# Fitting a nanobody to an AraC family ligand binding domain

How does a binder cover a surface that mixes greasy side chains with charged ones? Burying nonpolar groups is generally favourable, but taking water away from a charge is costly unless a polar partner replaces it. This site on a bacterial AraC family ligand binding domain-containing protein poses both problems.

Target sequence: MAYAANKKSKYVYTIEDIPLVPLTETSSTRFVAADGALLSFIQNPPGAVFPMHSHDAVQILIILEGSEEHVCGDEKFTMTAGDVCIHPSGMVHGGTTTTGFKGIDVFIPPREDYLELMAKHGLPTKPNE

Starting nanobody: QVQLQESGGGLVQAGGSLRLSCAASGRDVSFDAMGWYRQAPGKERELVATILEGDIALYADSVRGRFTIARDNAKNTVYLQMNSLNPEDTAVYYCNAIRPRGGGVLLDHYWGQGTQVTVSS

Co-folded model of the target and the binder:
């Protein structure tokens, strides 16, 4: 709500000004809705665990800080800062982090459950408002 | 609802081994992410090992190569084999179960009561 009033421009988002939303008991995120895609600037503490799951949205995961032991389909690998992983639609994935990590998830199209969560927190679900 | 009961902790000399067990009751945990956390005095609780659906095991760097997590779904039980123990491994060890909800927005977390592991030099 109030963060929109302090923007440099309706086109520009400053990540630290976006409200932080709890995503799970341990993870939190900042959301930006773009038409056709949803950005999630995620923060995960040391010890977070992500059970295997899937969703229809394509997910692009970009690691900015820290590391994650990641599972995508039947492959296991370590992701560190600068790595990008692309989950095709319906791809089962999960993982854990011992260091904690920060990253960006891009969902194409936007996940409906996340749009509902955003609306519940009074956040805009359309860009540049 | 699930109840988790740890056992197998105790006092052991450095270089020794222990096997922790976590028996689950109240529901089947075969599809949960099951794990072990530990908390030493004055420190934050930290992840030690987790085993995901499909028996995919993941470890903290400090225990990789020394500890092995495994599960026996027929017994609804998860194990942590701890070898080459050193005094830095001294902590209360907690079993954890995480059940995904559809959509992945909220996760149900369940914790055991903990079992003490003490490694003397």
């Amino acid at each position: 709500m109030a963060y929109a009033a302090n923007k440099k421009s309706k086109y520009v988002y400053t990540i630290e000004d976006i409200p932080l939303v709890p995503l799970t008991e341990t993870s939190s995120t900042r959301f930006v809705a773009a038409d056709g895609a949803l950005l999630s600037f995620i923060q995960n503490p040391p010890g977070a665990v992500f059970p295997m799951h899937s969703h229809d949205a394509v997910q692009i995961l970009i690691i900015l800080e820290g590391s994650e032991e990641h599972v995508c389909g039947d492959e296991k690998f370590t992701m560190t800062a600068g790595d990008v992983c692309i989950h095709p639609s319906g791809m089962v994935h999960g993982g854990t982090t011992t260091t904690g990590f920060k990253g960006i998830d891009v969902f194409i199209p936007p996940r409906e459950d996340y749009l509902e969560l955003m609306a519940k927190h009074g956040l805009p679900t359309k860009p540049n408002e | 609802q699930v109840q988790l009961q740890e056992s197998g902790g105790g006092l052991v000399q450095a270089g020794g081994s222990l096997r922790l067990s976590c028996a689950a009751s109240g529901r089947d945990v075969s599809f949960d992410a099951m794990g072990w956390y530990r908390q030493a005095p004055g420190k934050e609780r930290e992840l030690v090992a987790t085993i995901l659906e499909g028996d995919i095991a993941l470890y903290a760097d400090s225990v990789r190569g020394r500890f092995t997590i495994a599960r026996d779904n027929a017994k609804n039980t998860v194990y942590l084999q701890m070898n080459s123990l050193n005094p830095e491994d001294t902590a209360v060890y907690y079993c954890n179960a995480i059940r995904p909800r559809g959509g992945g927005v909220l996760l149900d977390h369940y914790w055991g009561q903990g079992t003490q592991v003490t490694v003397s030099s």

All structures and outcomes here are computed predictions, untested by experiment. Numbering is sequential along each chain, with no antibody scheme. Each mutant is made from the parent, the best design so far.

## I98Y, P100L and L107F

Q: In the binder's CDR3, Ile98, Pro100 and Leu107 surround target Pro51, with Ile98 also touching Val49 and Leu107 touching Thr24. Do I98Y, P100L and L107F together weaken or strengthen the grip?

A: They greatly weaken the predicted grip, and no reliable bound structure emerges. Three larger side chains may crowd Pro51.

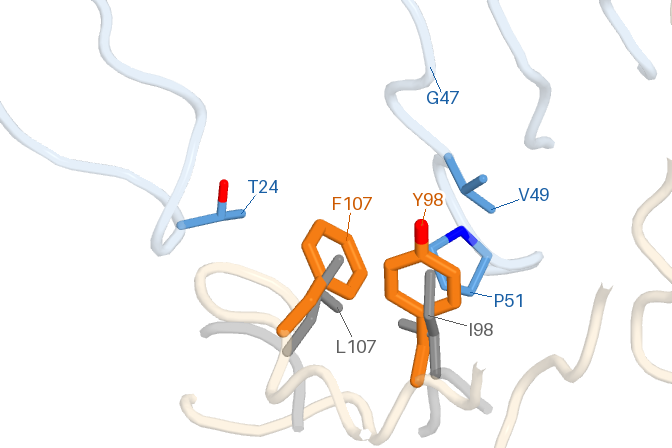
L107F and I98Y near target Thr24, Val49 and Pro51, with old side chains gray, new ones orange and target residues blue. Here and below, any dashes link polar atoms that lie close in one sampled model; the text follows the consensus of the predictions, so the two can differ.

## L58S

Q: Leu58 in CDR2 lies against target Glu69, Lys76, Gly95 and Thr96. Is the L58S mutant a poorer binder than the parent?

A: Yes, it is predicted to be far poorer, with no convincing placement. Small, polar serine probably cannot cover the patch that leucine buries.

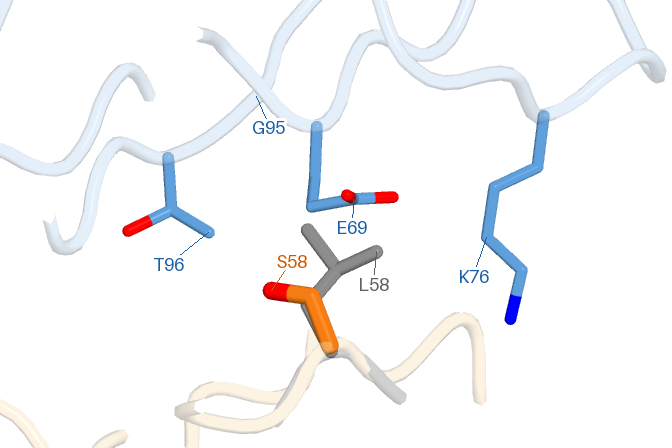
L58S laid onto the parent's pose, with target Glu69, Lys76, Gly95 and Thr96.

## A33I, I56W and A57V

Q: Binder Ala33 touches target Pro51, Ile56 touches Val71, and Ala57's backbone hydrogen-bonds to Lys76. Are A33I, I56W and A57V an upgrade?

A: No, they are a large predicted downgrade, leaving the binding mode uncertain. The added bulk may not fit, though no single substitution can be blamed.

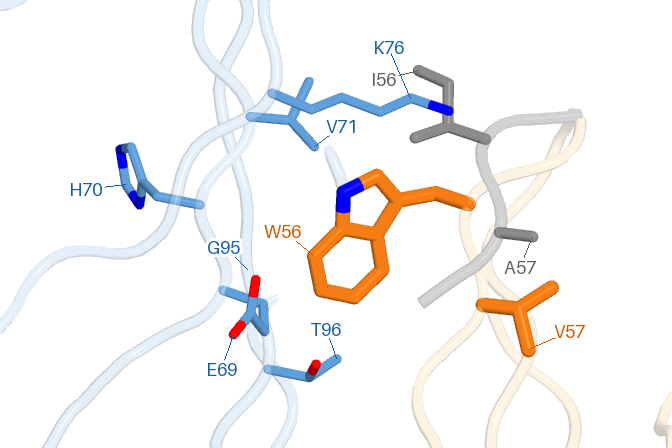
I56W and A57V near target Glu69, Val71 and Lys76.

## Y59S

Q: Tyr59 in CDR2 only grazes target Thr98. What is the binding outcome of Y59S?

A: No meaningful shift is predicted, so the parent stays. Serine makes no lasting contact, while binder Thr50 picks up target Val49 and Ile56 picks up Met52. The ring seems dispensable.

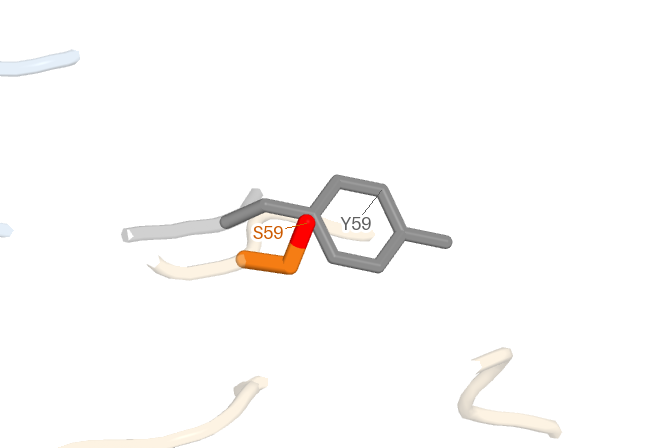
Y59S, with no target residue close enough to draw.

## L107G

Q: Binder Leu107 rests on target Thr24 and Pro51. Is complex formation favoured or disfavoured by L107G?

A: Neither, by prediction, and leucine stays. Its contacts vanish, as does framework Tyr37's packing on target Gly47. However, binder Thr50 reaches target Val49 and Trp111 hydrogen-bonds to Glu25, which may compensate.

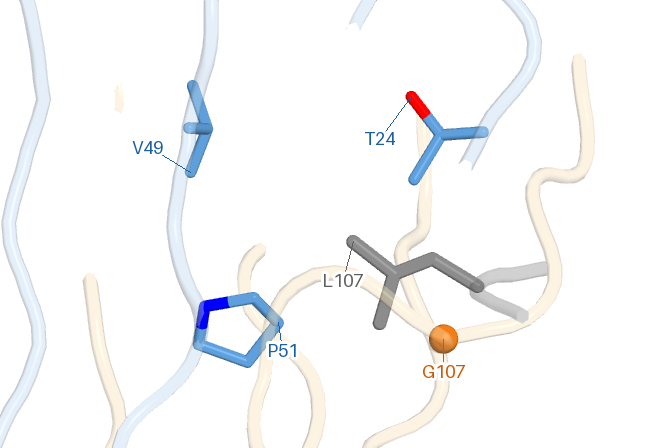
L107G beside target Thr24, Val49 and Pro51.

## T50I, L52F and G103S

Q: Binder Thr50 touches target Thr96, Leu52 touches Met52, and Gly103 brushes Arg111 and Asp113. Do T50I, L52F and G103S loosen or tighten the hold?

A: They sharply loosen the modelled hold, and no trustworthy complex results. The enlarged CDR2 residues may be too bulky, but their effect is not isolated.

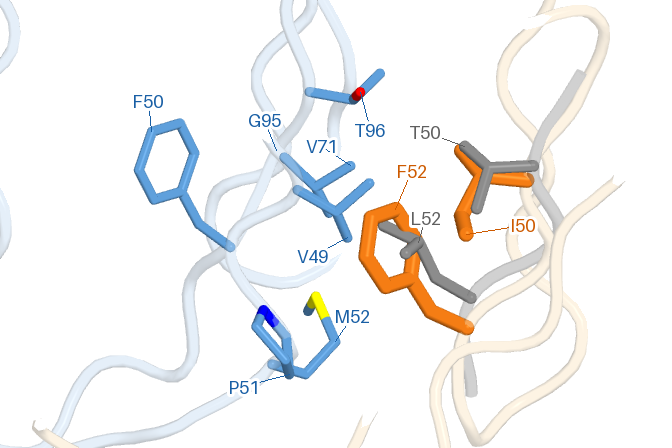
L52F and T50I near target Val49, Met52 and Thr96.

## L58F

Q: Binder Leu58 covers target Glu69, Lys76, Gly95 and Thr96. Does the L58F mutant bind more poorly than the parent?

A: No, it is predicted to bind far better and becomes the parent. Phenylalanine trades Gly95 for Val71 and keeps the other contacts. Binder Thr50 also meets target Val49, and His109 hydrogen-bonds to Glu25. Given the serine result, this patch probably rewards a broad nonpolar face, which can lie along the carbon stems of charged side chains.

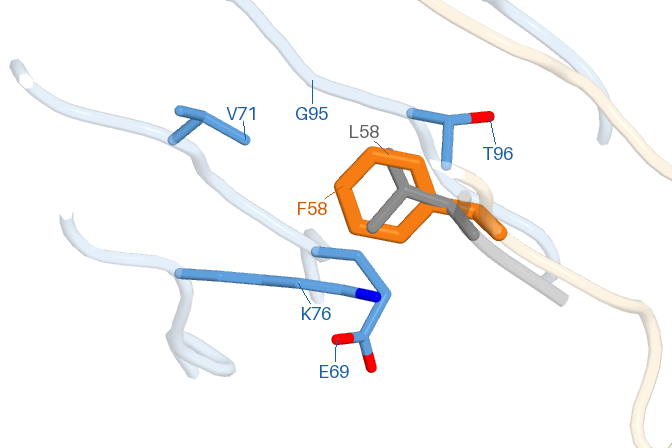
L58F among target Glu69, Val71, Lys76, Gly95 and Thr96.

## A33N, G102K and H109Q

Q: Binder Ala33 touches target Pro51, Gly102 has no stable partner, and His109 packs against and hydrogen-bonds to Glu25. Are A33N, G102K and H109Q an upgrade?

A: No, they are a steep computed downgrade, without a dependable bound arrangement. A polar amide against Pro51, or a disturbed Glu25 bond, could be responsible.

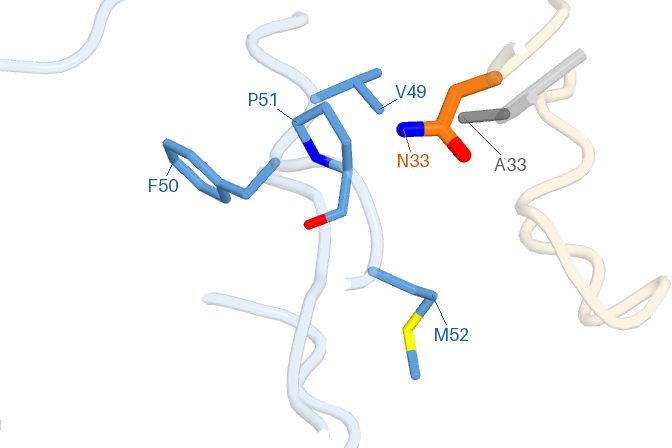
A33N near target Val49, Phe50, Pro51 and Met52.

## I98F

Q: Binder Ile98 spans target Val49 and Pro51. What does I98F do to binding?

A: It brings a large predicted reduction. Phenylalanine keeps only Val49, and binder Pro100 also loses Pro51. The rigid ring may push CDR3 off the proline where branched isoleucine fits.

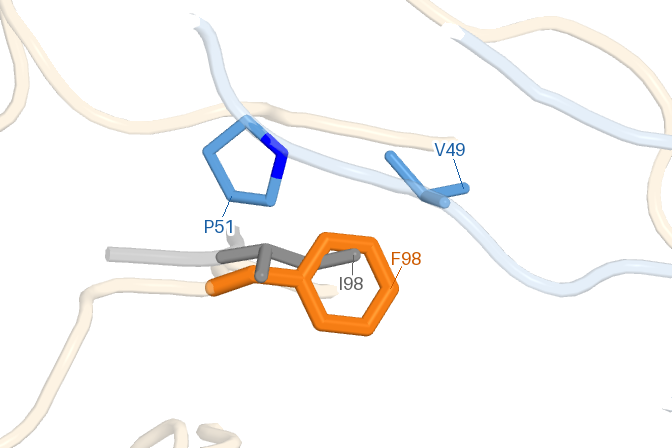
I98F beside target Val49 and Pro51.

## A57T

Q: Binder Ala57 hydrogen-bonds through its backbone to target Lys76. Does A57T favour or disfavour the complex?

A: Neither: predicted binding is about the same, and the parent stays. Threonine keeps the bond, presumably because it needs only the main chain.

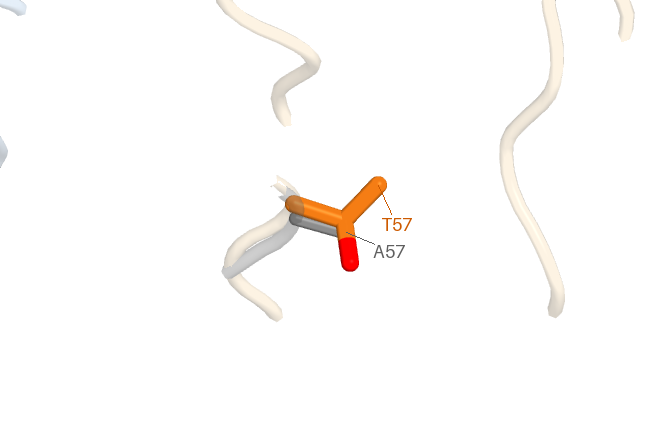
A57T, with no target residue near enough to show.

## D55N, A57T and P100I

Q: Binder Asp55 has no persistent contact, Ala57 bonds to target Lys76, and Pro100 touches Pro51. Do D55N, A57T and P100I weaken or strengthen the grip?

A: They strengthen the predicted grip, and all are carried forward. Asn55 stays unengaged, while Thr57 and Ile100 keep the old partners. Binder Asp32 gains target Pro51, Phe58 gains Gly95, Thr50 loses Thr96, and Trp111 replaces His109 in hydrogen-bonding to Glu25. Since A57T alone is neutral, a reshaped CDR3 or the removed charge is the likelier cause.

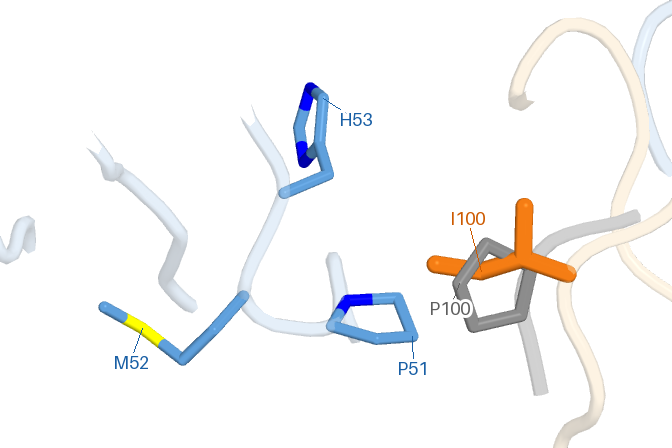
P100I beside target Pro51, Met52 and His53.

## E53T

Q: Glu53 in CDR2 leans on target Met52. Is the E53T mutant a poorer binder?

A: No, it is computed to be equivalent and is not adopted. Threonine only skims Met52, while binder Leu52 gains target Pro51, perhaps an even trade.

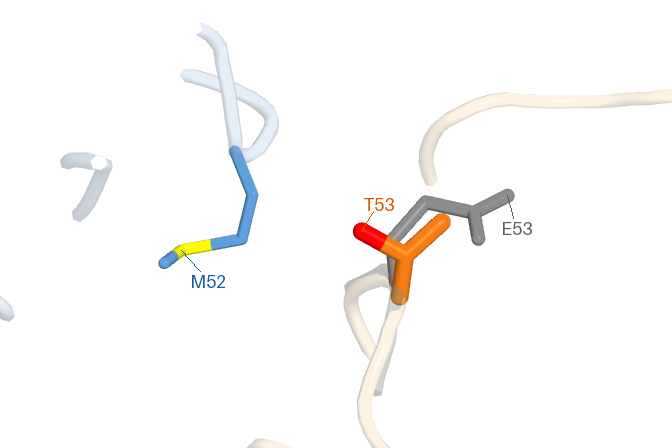
E53T beside target Met52.

## E53T, G103E and V105G

Q: Binder Glu53 touches target Met52, Gly103 brushes Arg111 and Asp113, and Val105 rests on Asp113 and Tyr114. Are E53T, G103E and V105G an upgrade?

A: Yes, they are a predicted upgrade, giving a new parent. Glu103 forms a salt bridge with target Arg111, packs against His55 and Asp113, and hydrogen-bonds through its backbone to Asp113, despite their like charges. Thr53 and Gly105 make only glancing contacts. Binder Gly104 adds a backbone hydrogen bond to target Arg111, Leu52 gains Pro51, Ile100 gains His53, and Phe58 loses Val71. The salt bridge plausibly helps, with Gly105 perhaps letting the loop settle, but neither substitution is tested alone.

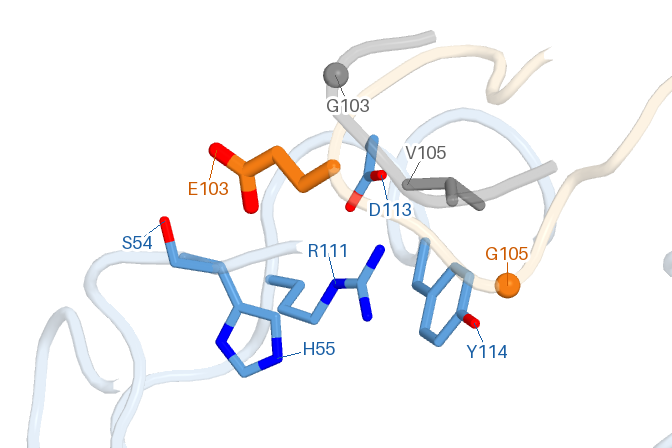
G103E and V105G near target His55, Arg111, Asp113 and Tyr114, with the old binder laid onto the new pose.

## I100M, G104L and L106M

Q: Binder Ile100 touches target Pro51 and His53, Gly104's backbone hydrogen-bonds to Arg111 and Tyr114, and Leu106 meets Leu23 and Leu117. What is the outcome of I100M, G104L and L106M?

A: Predicted binding falls steeply. Met100 keeps only His53, Leu104 exchanges those bonds for packing on Asp113, and Met106 scarcely reaches Leu23. Binder Glu103 loses His55 and its salt bridge but gains a backbone bond to Arg111. Binder Leu52 loses Pro51, while Phe58 regains Val71. Replacing the flexible glycine may distort the loop, though either methionine could contribute.

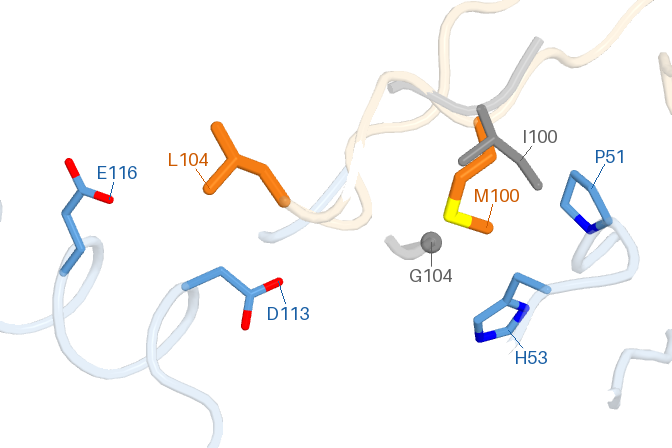
G104L and I100M near target Pro51, His53 and Asp113, with the old binder laid onto the new pose.

## A33P, F58V and I98F

Q: Binder Ala33 touches target Pro51, Ile98 spans Val49 and Pro51, and Phe58 covers Glu69, Lys76, Gly95 and Thr96. Do A33P, F58V and I98F favour or disfavour the complex?

A: They strongly disfavour it in the prediction, and no credible placement is found. I98F is harmful alone in an earlier parent, and valine is probably too short to replace the ring at 58.

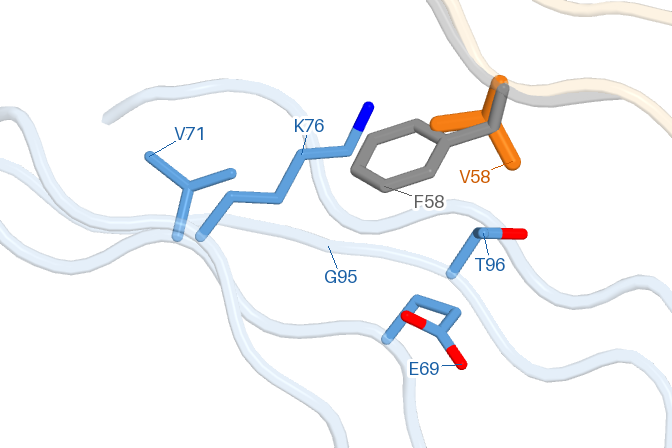
F58V laid onto the parent's pose, with target Glu69, Val71, Lys76, Gly95 and Thr96.

## What this target wants

The best design carries E53T, D55N, A57T, L58F, P100I, G103E and V105G. It is predicted to bind far better than the start, with a confidently modelled interface.

Final nanobody: QVQLQESGGGLVQAGGSLRLSCAASGRDVSFDAMGWYRQAPGKERELVATILTGNITFYADSVRGRFTIARDNAKNTVYLQMNSLNPEDTAVYYCNAIRIRGEGGLLDHYWGQGTQVTVSS

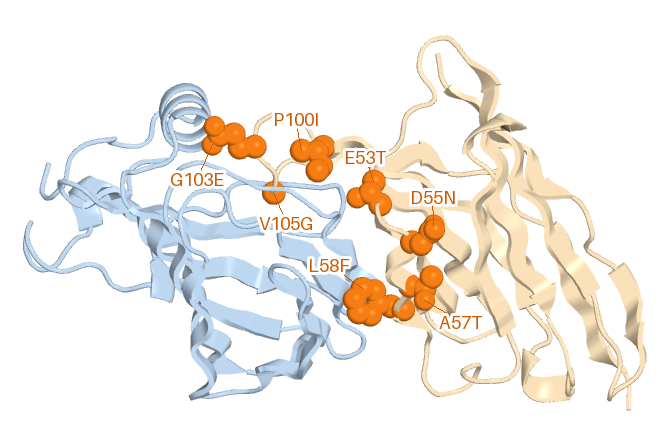
The final complex, with the target pale blue, the binder pale orange and side chains that differ from the start as orange spheres.

The predictions most clearly favour phenylalanine at binder position 58, against target Glu69, Lys76 and Thr96. Around target Val49, Pro51 and Met52, they favour aliphatic binder residues: Ala33, Leu52, Ile98 and Ile100. Near target Arg111, they favour an acidic Glu103 followed by glycines, although that evidence comes from combined substitutions. Binder Leu106 covers target Leu23 and Leu117, while Tyr37, Trp111 and the backbone at 57 supply hydrogen bonds.

Binder positions 53, 57, 59 and 107 tolerate the single substitutions tried. The predictions argue against a small polar residue at 58 and an aromatic ring at 98. Less directly, they also discourage enlarging Ala33 or Gly104, or adding bulk at several tightly packed positions at once.